# Mutations in a nanobody designed against a TfoX N-terminal domain-containing protein

The target was a TfoX N-terminal domain-containing protein from Flavobacteriales.

Target sequence: MPFDTVLAERIRNSLQAFPGPIRNDMSEKRMFGGLAFLLRGKMTVGVIGKEMVVRIVGEKMEGILGMEGVRPMDFNKKPMKEFVFVSSEAMEHEEELSGWISLGIEHARRTLNL

Starting nanobody, numbered sequentially along the chain: QVQLVESGGGLVQAGGSLRLSCAASGRISKRYSIGWFRQAQGKEREFVATIYLRRGFKYYTNSVKGRFTISRDDATNTVYLQMNSLKPEDTAIYYCAAAPGFYFIFGTSSSNADYWGQGTQVTVSS

All structures and effects on binding described here were computed, and none was measured.

## CDR2 and CDR3 around target residues Lys60 and Met67

Tyr59Lys, in the nanobody's CDR2, made predicted affinity much lower. The tyrosine had rested against target Lys60, whereas the variant could not be placed reliably on the target. Losing the ring probably removed useful packing, and a positive charge beside Lys60 may have added to the cost.

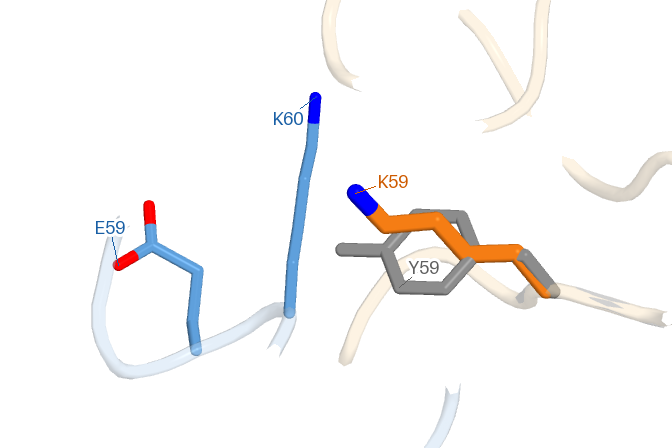
Tyr59Lys overlaid on the earlier design's pose near target Glu59 and Lys60, with the old side chain gray, the new one orange and target residues blue. Each close-up shows one of several predicted models, with close polar atoms joined by dashes; a bond that most other predictions lack is treated as absent in the text.

Ile105Glu, in CDR3, left predicted affinity essentially unchanged. Neither side chain held a persistent contact with the target. Elsewhere, nanobody Arg31 gained a hydrogen bond to target His93, and nanobody Phe102 and Tyr103 reached target Leu103, without net benefit. The starting sequence remained the working design.

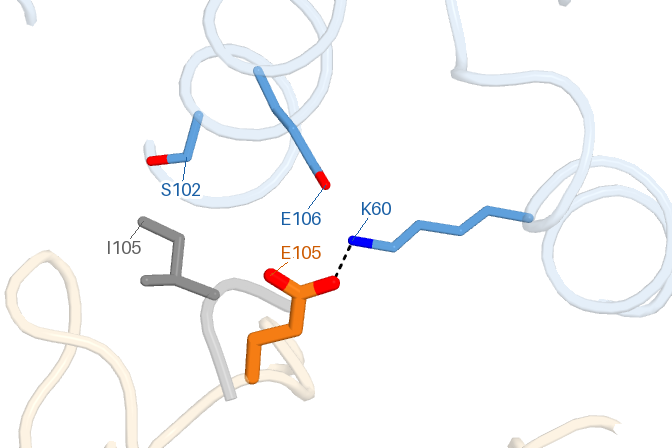
Ile105Glu with target Lys60, Ser102 and Glu106.

With Arg55Met, in CDR2, predicted affinity was higher. Arginine had donated a hydrogen bond to the backbone of target Glu89, while methionine lay against target Met67 and Ala90, a nonpolar patch that plausibly suited an uncharged, flexible side chain. Nanobody Arg31 also gained a hydrogen bond to target His93, and nanobody Ile105 met target Leu103. This variant became the working design.

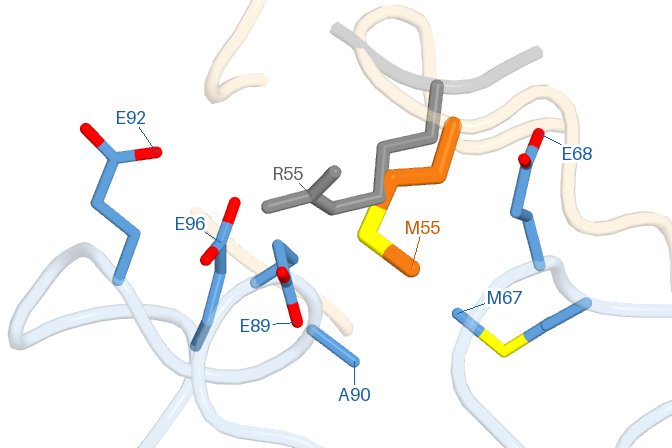
Arg55Met with target Met67, Glu68, Glu89, Ala90, Glu92 and Glu96.

Gly101Tyr, in CDR3, gave a much lower predicted affinity and was discarded. Glycine had only grazed target Glu95. The tyrosine leaned on target Glu96, but nanobody Met55 lost its contact with target Met67. The ring may have crowded the interface, or the loop may have needed a backbone shape that glycine adopts most easily.

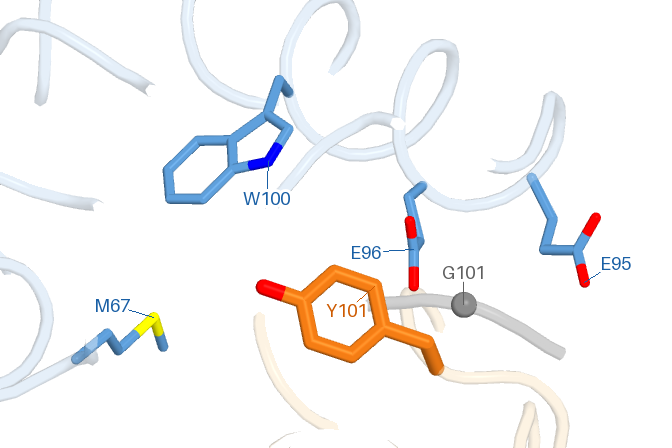
Gly101Tyr with target Met67, Glu95, Glu96 and Trp100.

Phe57Trp, in CDR2, yielded a much higher predicted affinity. Phenylalanine had touched target Gly63, Ile64 and Met67. Tryptophan kept Met67, exchanged the other two for target Ala90 and Trp100, and hydrogen-bonded to the backbone of target Glu68. Its larger ring probably bridged this nonpolar surface better, while supplying an NH donor that phenylalanine lacks.

The neighboring contacts shifted as well. Nanobody Tyr59 gained target Gly63 and Met67, and nanobody Met55 gained target Glu89. Nanobody Met55 and Phe102 both left target Met67, and nanobody Ile105 lost a backbone hydrogen bond to target Lys60. Trp57 joined Met55 in the working design.

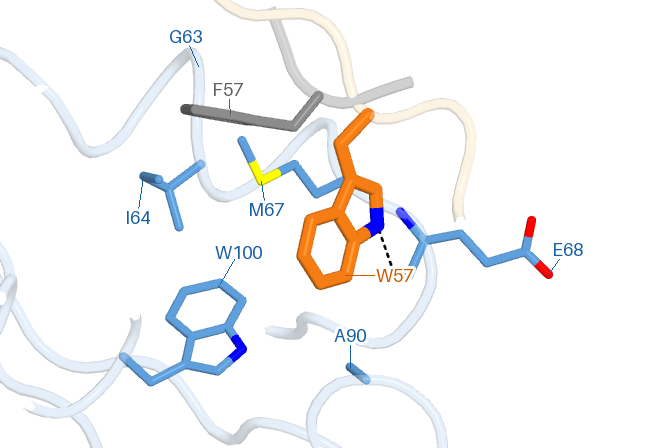
Phe57Trp with target Gly63, Ile64, Met67, Glu68, Ala90 and Trp100.

Predicted affinity was lower with Phe102Tyr, in CDR3. Phenylalanine had sat against target Glu96, Gly99, Trp100 and Leu103, all on one helix, but tyrosine retained only Gly99 and Trp100. Nanobody Arg31 also lost its hydrogen bond to target His93, and nanobody Tyr103 parted from target Leu103. The added hydroxyl seemed to fit poorly in a snug, largely nonpolar site, and Phe102 was kept.

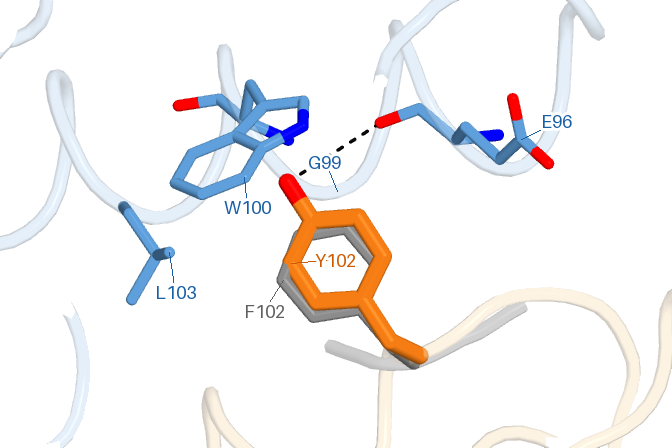
Phe102Tyr with target Glu96, Gly99, Trp100 and Leu103.

Tyr59Glu led to lower predicted affinity and was not adopted. The tyrosine had by now spanned target Lys60, Gly63 and Met67, whereas glutamate merely brushed Gly63. Despite its complementary charge, it formed no salt bridge with Lys60, suggesting that this position depended on the ring's packing surface.

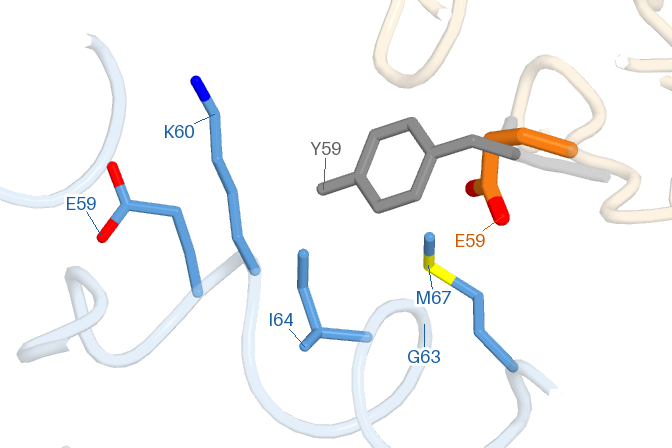
Tyr59Glu with target Glu59, Lys60, Gly63, Ile64 and Met67.

## CDR1 and CDR2 at the acidic patch around target His93

Met55Glu resulted in much lower predicted affinity. Methionine had nestled against target Glu89 and Ala90, and with glutamate no dependable binding arrangement emerged. The new carboxylate was probably repelled by the target's nearby glutamates, besides replacing a nonpolar contact. Met55 stayed.

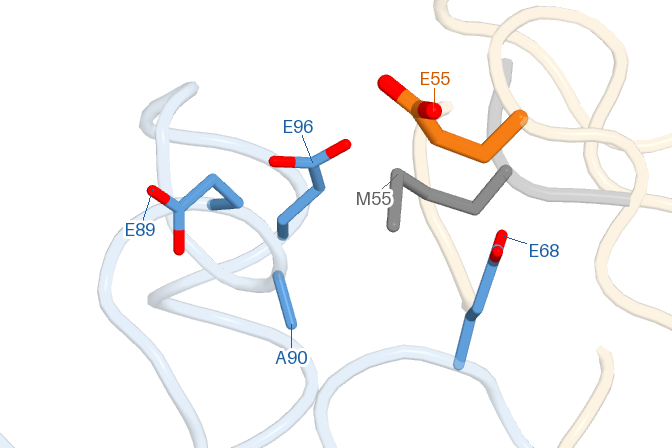
Met55Glu with target Glu68, Glu89, Ala90 and Glu96.

For Arg54Asn, in CDR2, predicted affinity was lower. Arginine had formed salt bridges with target Glu92 and Glu96, hydrogen-bonded to the backbone of target Glu89 and lain against target His93. Asparagine managed only a hydrogen bond to Glu96, presumably lacking the reach and charge to do more. Nanobody Met55 also lost target Glu89, and nanobody Tyr59 lost target Met67. The mutation was dropped.

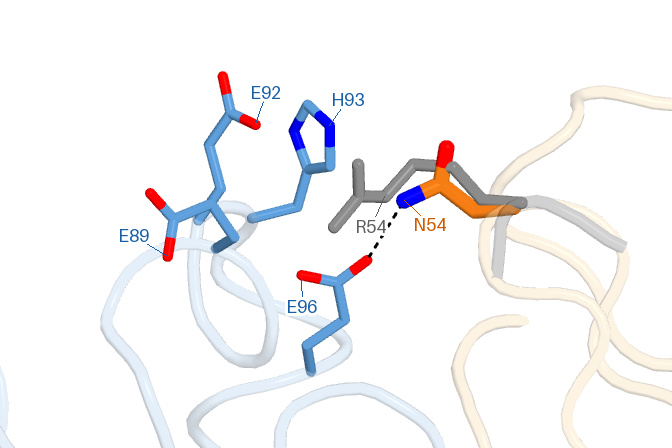
Arg54Asn with target Glu89, Glu92, His93 and Glu96.

Arg31Lys, in CDR1, made no appreciable difference to predicted affinity. Lysine preserved the salt bridge with target Glu95 and the packing against target His93 and Glu95, giving up only the hydrogen bond to His93. Either long, positively charged side chain appeared adequate, and the working design retained arginine.

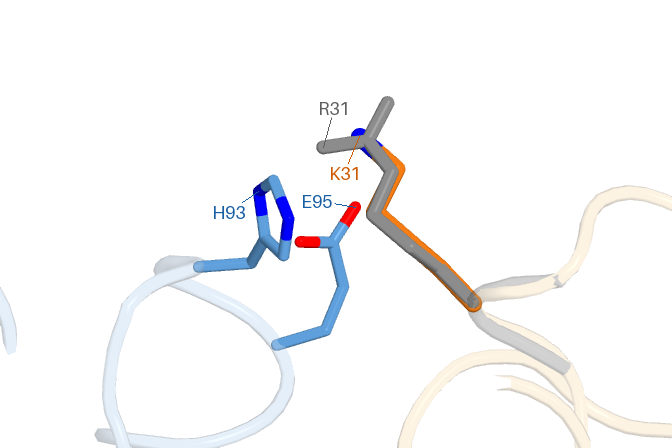
Arg31Lys with target His93 and Glu95.

Arg54Tyr produced a lower predicted affinity and was set aside. Tyrosine still touched target His93 and hydrogen-bonded to target Glu92, but both salt bridges and the bond to the target Glu89 backbone were gone. Nanobody Trp57 gained target Glu96, while nanobody Met55 lost target Glu89. As with asparagine, a neutral hydrogen-bonding group seemed a poor substitute for a positive charge between two glutamates.

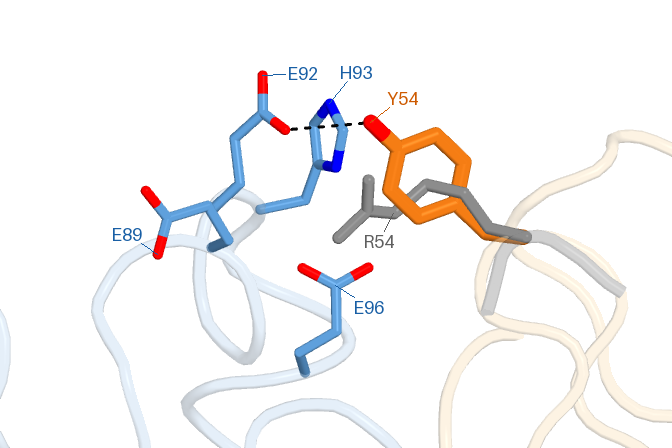
Arg54Tyr with target Glu89, Glu92, His93 and Glu96.

## The target helices bearing Lys60 and Leu103

Predicted affinity came out lower for Tyr59Ser. Where tyrosine had covered target Lys60, Gly63 and Met67, serine made no lasting contact. It offered a hydroxyl but was probably too short to reach the helix, so the working design was unchanged.

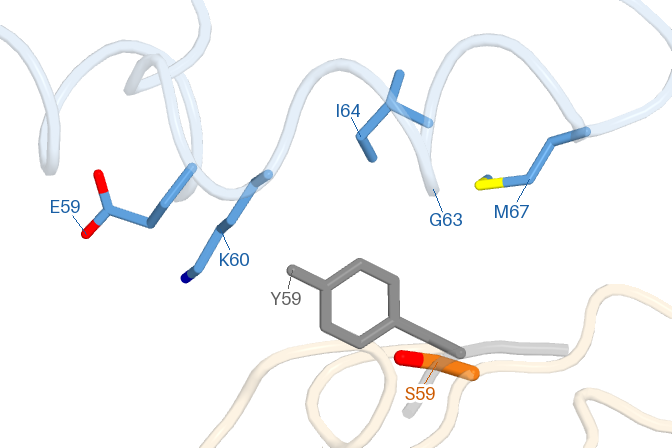
Tyr59Ser with target Glu59, Lys60, Gly63, Ile64 and Met67.

Phe106Val, in CDR3, gave higher predicted affinity. Both residues made a backbone hydrogen bond to target Lys60 and touched target Leu103, but valine also met target Gly99 and Ser102. Nanobody Ile105 regained its backbone bond to target Lys60, while nanobody Tyr103 lost target Ser102 and Leu103, and nanobody Arg31 lost its hydrogen bond to target His93. A smaller aliphatic side chain may have let the loop settle closer to the target. Val106 was carried forward.

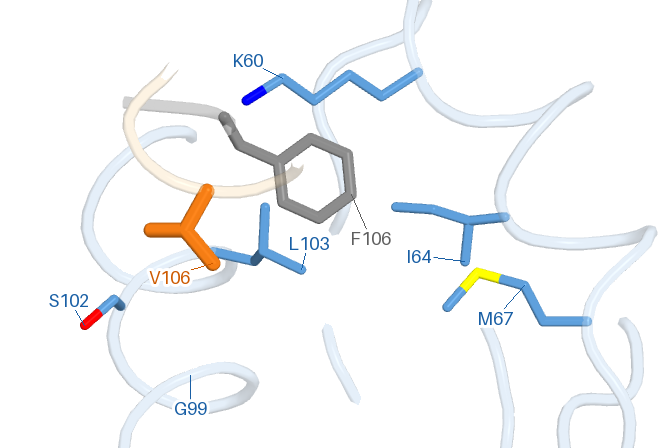
Phe106Val with target Lys60, Ile64, Met67, Gly99, Ser102 and Leu103.

Phe102Tyr, now in the Val106 background, left predicted affinity much lower. Of the phenylalanine's contacts with target Glu96, Gly99, Trp100 and Leu103, only Trp100 survived. Nanobody Arg31 recovered its hydrogen bond to target His93, which did not compensate. The hydroxyl again appeared to unseat the ring, and the mutation was not kept.

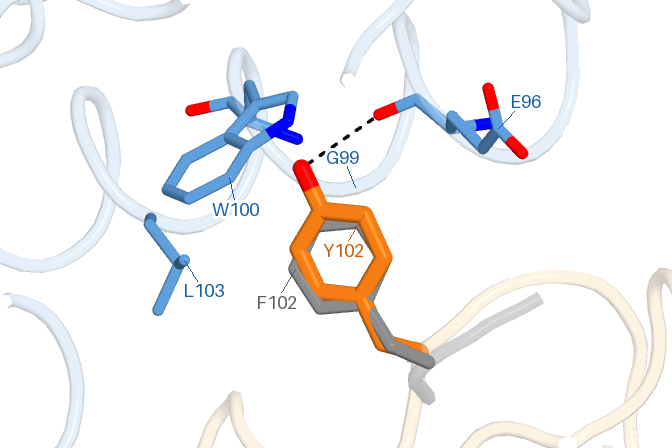
Phe102Tyr with target Glu96, Gly99, Trp100 and Leu103.

With Tyr59His, predicted affinity was lower than in the working design. Tyrosine had lain across target Lys60 and Gly63, but histidine held no stable contact. Its smaller, more polar ring apparently could not supply the same surface, and Tyr59 remained.

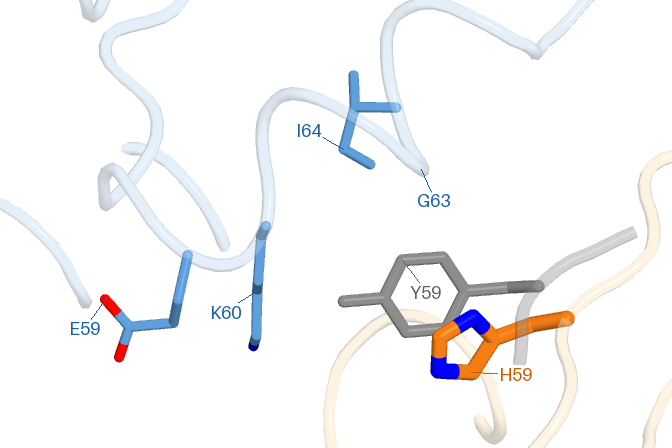
Tyr59His with target Glu59, Lys60, Gly63 and Ile64.

Val106Leu left predicted affinity about the same. Leucine kept target Ser102 and Leu103, but lost the contact with target Gly99 and the backbone hydrogen bond to target Lys60. The contacts did not explain why these losses cost so little, though they suggested that neither was essential. Valine was retained.

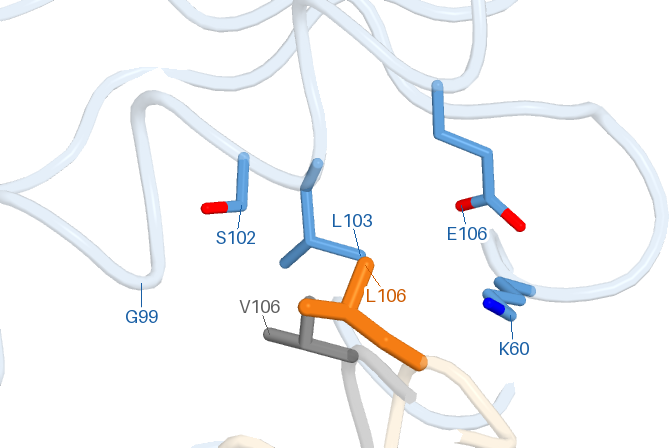
Val106Leu with target Lys60, Gly99, Ser102, Leu103 and Glu106.

## The complete interface

The best design combined Arg55Met, Phe57Trp and Phe106Val. Its predicted affinity was much higher than that of the starting nanobody, and its interface was modelled with confidence.

Final nanobody: QVQLVESGGGLVQAGGSLRLSCAASGRISKRYSIGWFRQAQGKEREFVATIYLRMGWKYYTNSVKGRFTISRDDATNTVYLQMNSLKPEDTAIYYCAAAPGFYFIVGTSSSNADYWGQGTQVTVSS

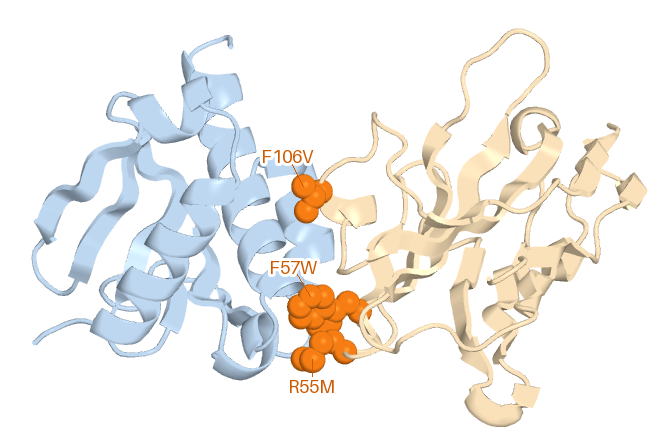
The whole final complex, with the target pale blue, the nanobody pale orange and the side chains that differ from the start shown as orange spheres.

The predictions favored large rings on the target's nonpolar surface: nanobody Trp57 against target Met67, Ala90 and Trp100, and nanobody Phe102 against target Gly99, Trp100 and Leu103. Beside these, they favored nanobody Tyr59 over target Lys60 and Gly63, methionine at nanobody position 55 near target Glu89, and valine or leucine at nanobody position 106 against target Ser102 and Leu103.

At the acidic patch, they favored nanobody Arg54 between target Glu92 and Glu96, and accepted arginine or lysine at nanobody position 31 opposite target Glu95. Nanobody Tyr52 hydrogen-bonded to target Glu96, and framework Lys65 paired with target Glu62, but neither was varied, so their importance remained untested.

On the nanobody, the predictions argued against glutamate at position 55, neutral replacements for Arg54, a bulky ring in place of Gly101, a hydroxyl on the Phe102 ring, and smaller or charged substitutes for Tyr59.